The target is a bacterial response regulatory domain-containing protein.

Target sequence: METSPKSILIIDDEEAIVLLLTTIFGLYGYTSHSCTQPLHAFRMAEELKPDLIILDIAMPEKDGYEICVELKASPSTRNIPIIMLTALALNQDRRKGLEAGADGFVFKPFDPQVVMAEIGRLLS

Starting binder sequence: QKFKKFFSSSEFEKEIEKRIKKYQKLQRKSPNSKRKKKLKKAIRILRKFKKLFRKGNDKQKKALKKVFKILLEIIEKFLEQ

Modelled complex:
Amino acid sequence: METSPKSILIIDDEEAIVLLLTTIFGLYGYTSHSCTQPLHAFRMAEELKPDLIILDIAMPEKDGYEICVELKASPSTRNIPIIMLTALALNQDRRKGLEAGADGFVFKPFDPQVVMAEIGRLLS
Amino acid sequence: QKFKKFFSSSEFEKEIEKRIKKYQKLQRKSPNSKRKKKLKKAIRILRKFKKLFRKGNDKQKKALKKVFKILLEIIEKFLEQ
Repeated sequence: METSPKSILIIDDEEAIVLLLTTIFGLYGYTSHSCTQPLHAFRMAEELKPDLIILDIAMPEKDGYEICVELKASPSTRNIPIIMLTALALNQDRRKGLEAGADGFVFKPFDPQVVMAEIGRLLS
Repeated sequence: QKFKKFFSSSEFEKEIEKRIKKYQKLQRKSPNSKRKKKLKKAIRILRKFKKLFRKGNDKQKKALKKVFKILLEIIEKFLEQ
């Protein structure tokens, strides 16, 4: 457990959500980084090479589906697991996320145990 | 009125500090090394939250006030493990 900790990139324009996720991840031994500007998300993922990405769907300027497609299309980032955050359990959001290449989903407001279980599944 | 409290920024900082002091007291009294480590992490989180609040503009302070109760719930669940 003292090897380098796994790192998570959080892409969400809402600072309060970033704080909550950063808190959860830090409590469970992960390093986290955040991107609150969706137009910068791809570059940050390339530079940081995180072990997992948490990606919000509903963001201004560029939605999470667009970012997910972009990340999965690039050789440098395509292998990074992506968990999408969705505000509602709409079947349309889940289908669009899967079509974009998302590896998992978490609903807002989220339970820390659910978030950590999904991360564990994708990093195991 | 179970989730809405209106505080001035000064009063809200005092509420954060009150929680930090509560956890520091619990940490000193805890006989369990694992629990002491968890409380140390909880205190660190609240100190970071306090710093972000003090540095934030009015919009950022408002957002942090909204999530404080949720943050405490996350910390409490962590401490119960």

All structures and binding effects here are computed predictions, with no experimental measurement behind them.

## Trial 1

The first template, meaning the best binder so far, is the starting design. Its Leu64 rests on target Leu19, Val67 on target Ala16, and Phe3 has no steady partner. What happens on changing phenylalanine 3 to asparagine, leucine 64 to valine and valine 67 to serine?

Prediction: The score is about level, so the template stays. Val64 and Ser67 only graze the target, but binder Leu52 and Leu71 pick up target Leu19 and Leu20, perhaps compensating.

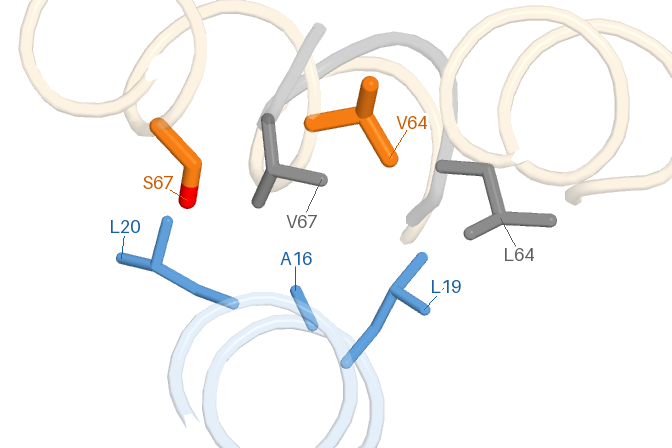
Valine 67 to serine and leucine 64 to valine near target Ala16, Leu19 and Leu20, with old side chains gray, new ones orange and target residues blue. Dashes in these pictures mark polar contacts in a single prediction; some don't hold up in repeat predictions, and the text doesn't count them.

## Trial 2

Binder Ile45 lies against target Thr23 and Leu27, Val67 meets Ala16, and Lys77 brushes Asp111. How does the binder take isoleucine 45 to tyrosine, valine 67 to tryptophan and lysine 77 to asparagine?

Prediction: Modelled binding is essentially unchanged, and the template stays. Tyr45 adds target Gly26, while Trp67 hydrogen-bonds to target Glu14 and covers Ala16, Ile17, Leu20 and Pro109. Asn77 has no steady contact. The rings fit, but the added contact brings no net gain.

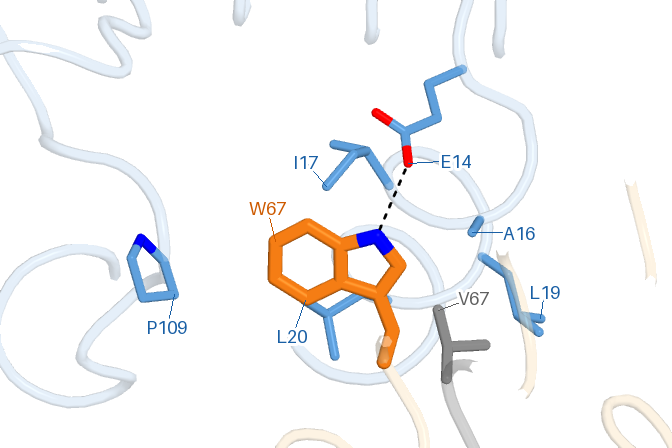
Valine 67 to tryptophan, with target Glu14, Ala16, Ile17, Leu20 and Pro109.

## Trial 3

Binder Gln60 skims target Glu15, and Ile74 sits among target Leu20, Ile24 and Pro112. What follows from glutamine 60 to tyrosine with isoleucine 74 to methionine?

Prediction: The variant is inferior by the score and is dropped. It cannot be placed reliably on the target, so contacts cannot tell us which substitution is responsible.

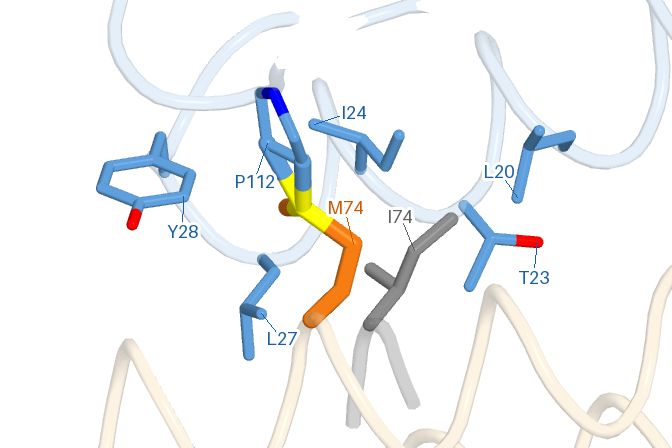
Isoleucine 74 to methionine, with target Leu20, Ile24 and Pro112.

## Trial 4

Binder Val67 touches target Ala16, and Ile74 occupies the same hydrophobic patch. What about valine 67 to glutamine and isoleucine 74 to phenylalanine?

Prediction: This pair is predicted to bind more weakly and is set aside. Its position on the target is uncertain. A polar amide on a nonpolar surface could be costly, but neither substitution is tested alone.

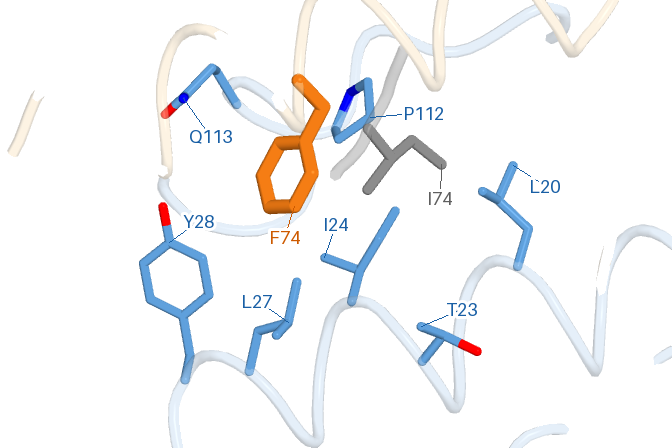
Isoleucine 74 to phenylalanine, with target Leu20, Ile24, Tyr28 and Pro112.

## Trial 5

Near Ile74, binder Lys77 grazes target Asp111 and Phe78 leans on target Leu27. Where do isoleucine 74 to methionine, lysine 77 to tyrosine and phenylalanine 78 to glutamate lead?

Prediction: By the score the result is inferior, and the template holds. No dependable binding arrangement emerges. Putting a charge where a ring covered leucine is one plausible cause.

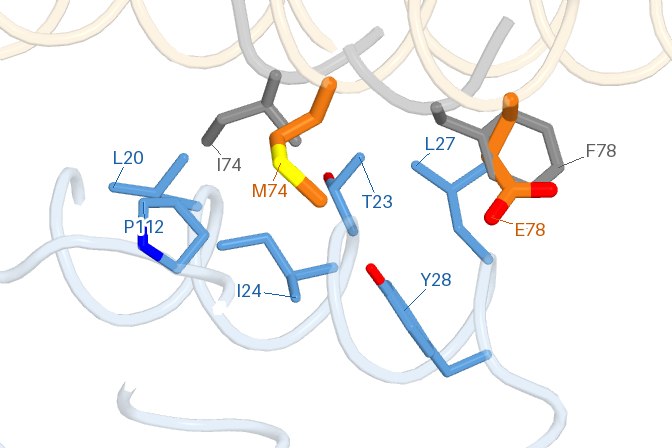
Isoleucine 74 to methionine and phenylalanine 78 to glutamate, with target Ile24, Leu27, Tyr28 and Pro112.

## Trial 6

Binder Gln60 still skims target Glu15, and Ile74 still meets Leu20, Ile24 and Pro112. What if we combine glutamine 60 to methionine with isoleucine 74 to phenylalanine?

Prediction: The binder is predicted to bind more tightly, and both substitutions enter the template. It shifts on the target, letting Phe74 reach target Ile24, Phe110, Pro112, Val115 and Met116. Met60 brushes target Leu19, and binder Lys66 gains a salt bridge to target Glu14. Broader hydrophobic burial may help, but Phe74 also appeared in trial 4, so its companions seem to matter.

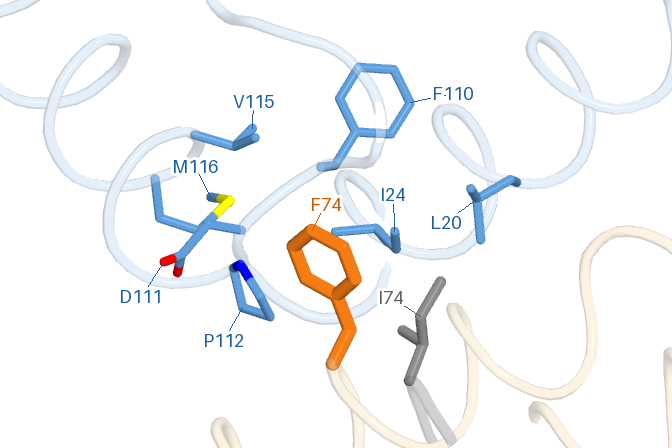
Isoleucine 74 to phenylalanine, with target Ile24, Phe110, Pro112, Val115 and Met116.

## Trial 7

Binder Leu64 covers target Leu19, while Gln81 now only grazes target Tyr28. What do leucine 64 to glutamate and glutamine 81 to histidine do?

Prediction: The variant is far inferior by the score and is discarded, with no reliable placement. Burying a carboxylate against leucine would mean shedding its water, a likely cost, though His81 may contribute.

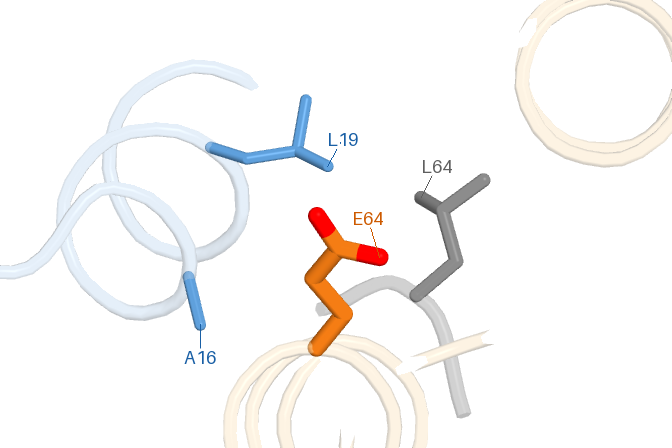
Leucine 64 to glutamate, laid onto the template's pose, with target Ala16 and Leu19.

## Trial 8

Binder Lys59 forms a salt bridge with target Glu15, Val67 touches Ala16 and Leu20, and Phe74 fills the pocket around Phe110. Suppose we make lysine 59 to arginine, valine 67 to glutamate and phenylalanine 74 to tyrosine: what then?

Prediction: It is expected to bind much more weakly, so the template stays. The modelled complex is unreliable. Arginine keeps the positive charge, which points suspicion toward the new carboxylate and hydroxyl at nonpolar sites.

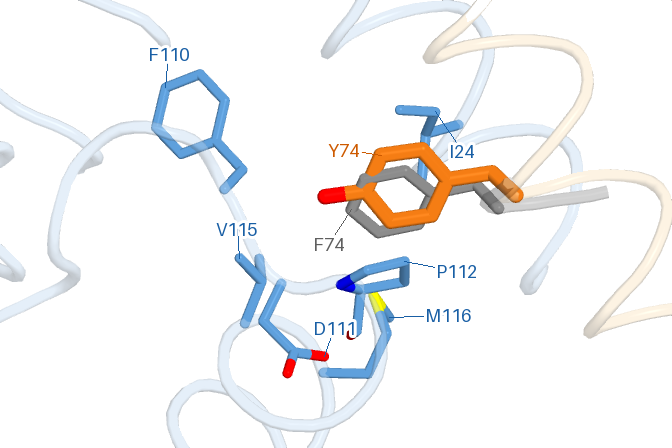
Phenylalanine 74 to tyrosine, with target Ile24, Phe110, Pro112, Val115 and Met116.

## Trial 9

With binder Lys59 paired to target Glu15 and Val67 on Ala16 and Leu20, how do lysine 59 to asparagine and valine 67 to asparagine fare?

Prediction: They are inferior by the score and are not kept. Asn59 loses the salt bridge, and Asn67 retains only target Leu20. Binder Met60 gains packing, but the Lys66 salt bridge and Leu64's contact with target Leu19 disappear. Together these losses probably outweigh the gain.

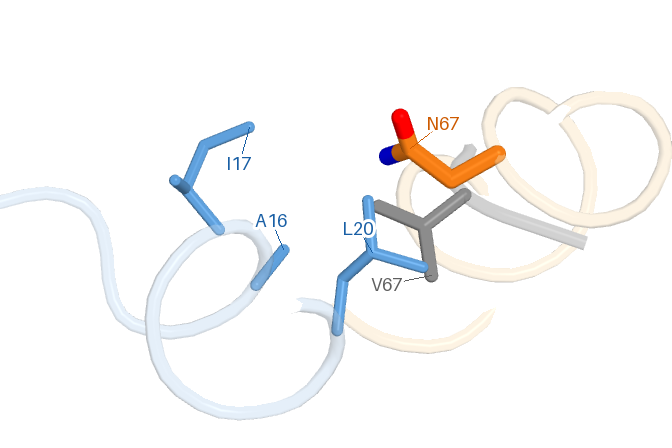
Valine 67 to asparagine, with target Ala16, Ile17 and Leu20.

## Trial 10

Binder Ile45, in the second helix, presses against target Thr23 and Leu27. What does isoleucine 45 to methionine do alone?

Prediction: The variant is predicted to bind more weakly, and isoleucine stays. Met45 touches the same target residues, so the contacts do not explain the decline.

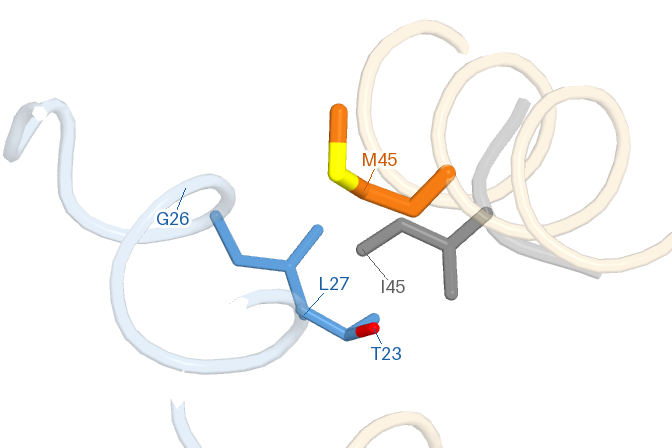
Isoleucine 45 to methionine, with target Thr23, Gly26 and Leu27.

## Trial 11

At that same contact with target Thr23 and Leu27, what about isoleucine 45 to alanine?

Prediction: This design is far superior by the score and becomes the template. Ala45 keeps only target Leu27, while binder Met60 settles onto target Glu15, Ala16 and Leu19. The Lys66 salt bridge goes, as do contacts from binder Ala63 and Val67 to target Ala16. Helix-friendly alanine may let the binder seat better, although the neutral result with Tyr45 in trial 2 cautions against a simple size rule.

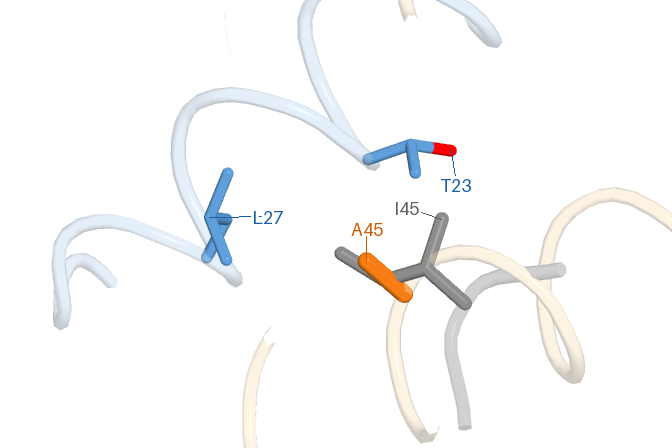
Isoleucine 45 to alanine, with target Thr23 and Leu27.

## Trial 12

One helical turn away, binder Lys41 makes glancing contact with target Leu27. What comes of lysine 41 to isoleucine?

Prediction: The binder is modelled to bind more weakly, so lysine remains. Ile41 does pack against target Leu27, but binder Leu64 leaves target Ala16. The local gain may disturb the fit elsewhere.

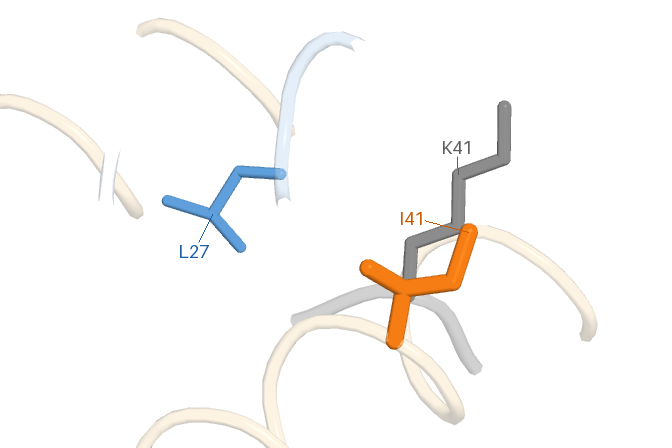
Lysine 41 to isoleucine, with target Leu27.

## Trial 13

Binder Ile70 rests on target Leu20. Does isoleucine 70 to leucine make a difference?

Prediction: It is inferior by the score and is left behind. Leu70 keeps target Leu20 and adds Phe110, yet binder Leu64 again loses target Ala16. The two isomers are equally large, so branching and shape probably matter here.

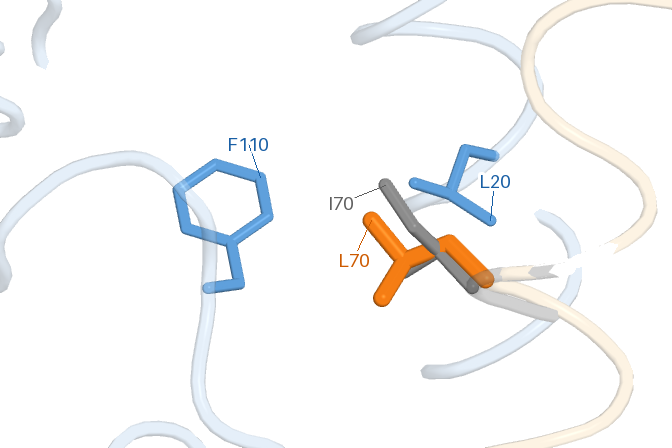
Isoleucine 70 to leucine, with target Leu20 and Phe110.

## Trial 14

Binder Val67 touches target Leu20, while Phe74 fills its pocket and shares a backbone hydrogen bond with target Tyr28. What is the effect of valine 67 to isoleucine and phenylalanine 74 to lysine?

Prediction: The pair is predicted to bind far more weakly and is rejected. No trustworthy arrangement is found. Lysine's charge in a hydrophobic pocket is the likelier cause, though it is not isolated.

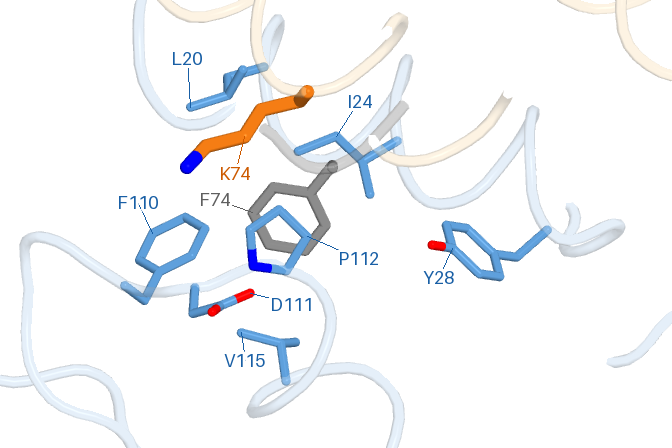
Phenylalanine 74 to lysine, with target Ile24, Tyr28, Phe110, Pro112 and Val115.

## Trial 15

Binder Val67 and Phe74 keep those contacts, and Lys77 lies along target Pro112 and Gln113. How do valine 67 to serine, phenylalanine 74 to alanine and lysine 77 to methionine work together?

Prediction: The combination is superior by the score, and all three join the template. Ser67 still meets target Leu20, and Ala74 retains Ile24, Pro112 and the Tyr28 hydrogen bond. Met77 spans target Tyr28, Pro112, Gln113 and Met116, while binder Ile70 gains Pro112. Flexible, uncharged methionine may take over some of the ring's packing, but the credit belongs to the group.

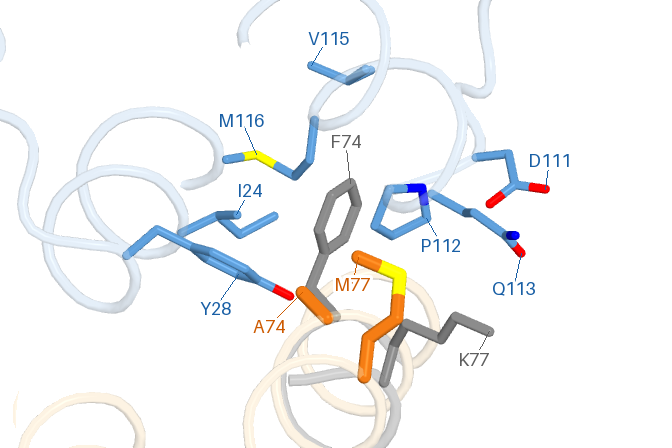
Phenylalanine 74 to alanine and lysine 77 to methionine, with target Ile24, Tyr28, Pro112, Gln113 and Met116.

## Trial 16

Binder Ile16, in the first helix, has no steady contact with the target. What should we expect from isoleucine 16 to alanine?

Prediction: The design is expected to bind more weakly, so Ile16 stays. Ala16 of the binder is also out of contact. Binder Phe49 gains target Leu20, but Met60 loses target Ala16 and Leu19, and Ala74 loses its hydrogen bond. Ile16 may support the fold that positions these residues.

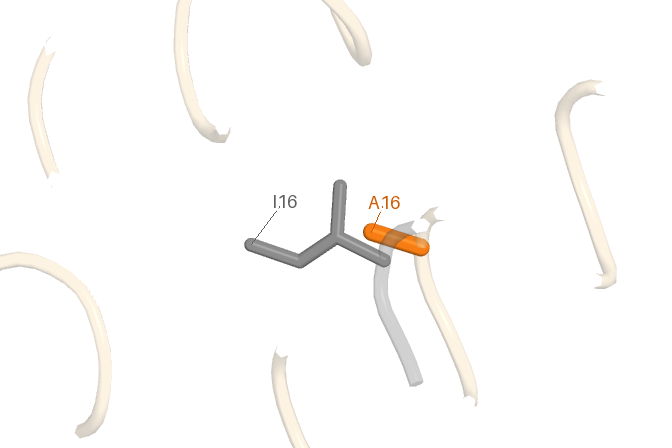
Isoleucine 16 to alanine, with no target residue close enough to draw.

## Trial 17

Neither binder Phe7 nor Lys62 steadily touches the target. What about phenylalanine 7 to leucine and lysine 62 to arginine?

Prediction: The score hardly moves, and the template is retained. Both new residues remain out of contact, and each preserves its predecessor's general chemistry, which probably explains the tolerance.

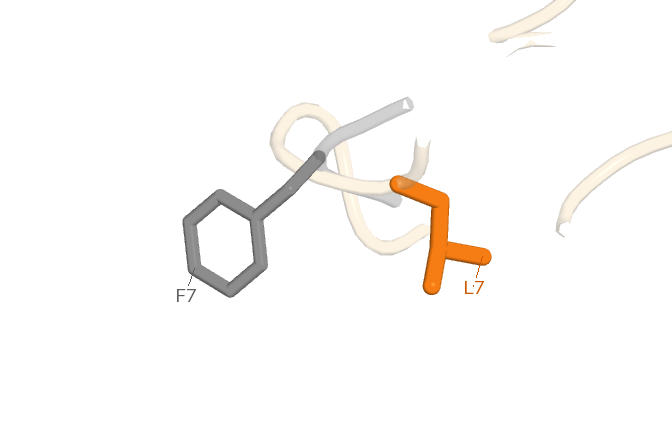
Phenylalanine 7 to leucine, with no target residue close enough to draw.

## Trial 18

Binder Arg19 has no steady partner, Lys41 brushes target Leu27, and Ala74 meets target Ile24, Pro112 and Tyr28. What results from arginine 19 to lysine, lysine 41 to isoleucine and alanine 74 to phenylalanine?

Prediction: Computed binding is about the same, so nothing is carried forward. Lys19 stays out of contact, Ile41 packs against target Leu27, and Phe74 refills its pocket. Binder Ile70, however, loses target Leu20 and Pro112, suggesting that the ring trades one set of contacts for another.

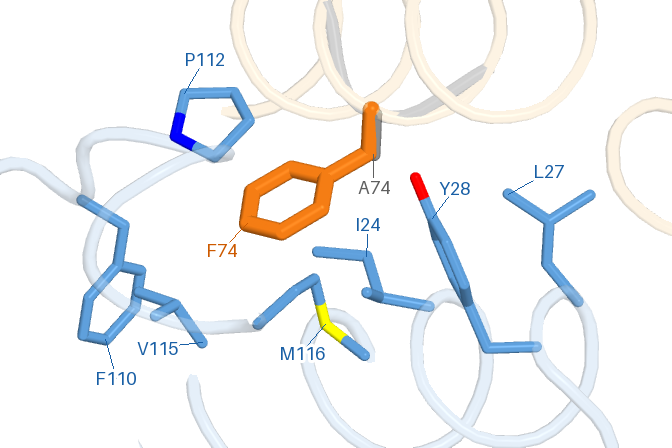
Alanine 74 to phenylalanine, with target Ile24, Tyr28, Phe110, Pro112, Val115 and Met116.

## Trial 19

Binder Lys41 grazes target Leu27, Ser67 touches Leu20, and Phe78 covers Leu27 and Tyr28, with a backbone hydrogen bond to the latter. Where do lysine 41 to arginine, serine 67 to valine and phenylalanine 78 to glutamate leave us?

Prediction: The variant is far inferior by the score, lacks a reliable placement and is dropped. Earlier templates carried Val67, and arginine preserves charge, so Glu78 is the leading suspect, echoing trial 5.

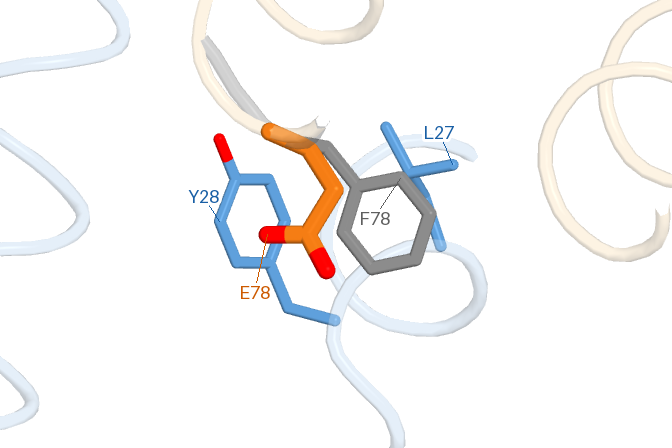
Phenylalanine 78 to glutamate, with target Leu27 and Tyr28.

## What the target wants

The best design overall comes from trial 15 and differs from the start by Ala45, Met60, Ser67, Ala74 and Met77. It is predicted to bind much more tightly, with a confidently modelled interface.

Final binder sequence: QKFKKFFSSSEFEKEIEKRIKKYQKLQRKSPNSKRKKKLKKAIRALRKFKKLFRKGNDKMKKALKKSFKILLEAIEMFLEQ

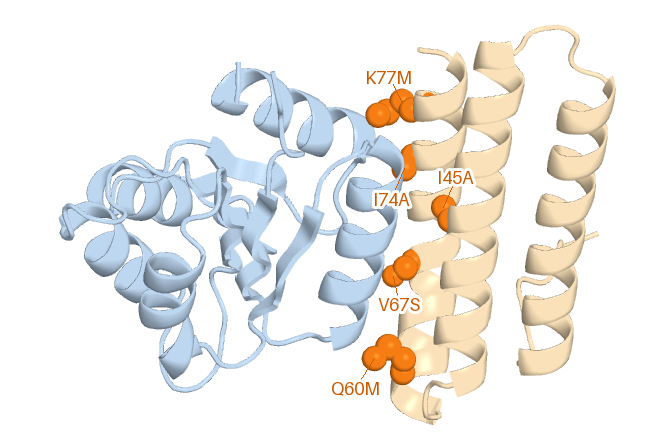
The whole final complex, with the target pale blue, the binder pale orange and side chains that differ from the start as orange spheres.

The predictions favor a mostly nonpolar face carried by the binder's third helix. At one end, binder Met60 and Leu64, joined by Leu52 from the second helix, cover target Glu15, Ala16 and Leu19. In the middle, Ser67 and Ile70 meet target Leu20, with Ile70 also reaching Phe110 and Pro112. Position 67 tolerates varied sizes, whereas 70 prefers isoleucine to leucine. At the other end, Ala74, Ile75, Met77 and Phe78 supply hydrophobic packing across target Ile24, Leu27, Tyr28, Pro112 and Met116. Position 74 accepts alanine or phenylalanine, depending on its companions.

Alanine at binder position 45 gives the clearest single gain, and the predictions also favor keeping Lys41 and the supporting Ile16. They argue against glutamate at 64, 67 or 78 and lysine at 74, although each was tried only in combination. Extra contacts help little when they cost packing elsewhere.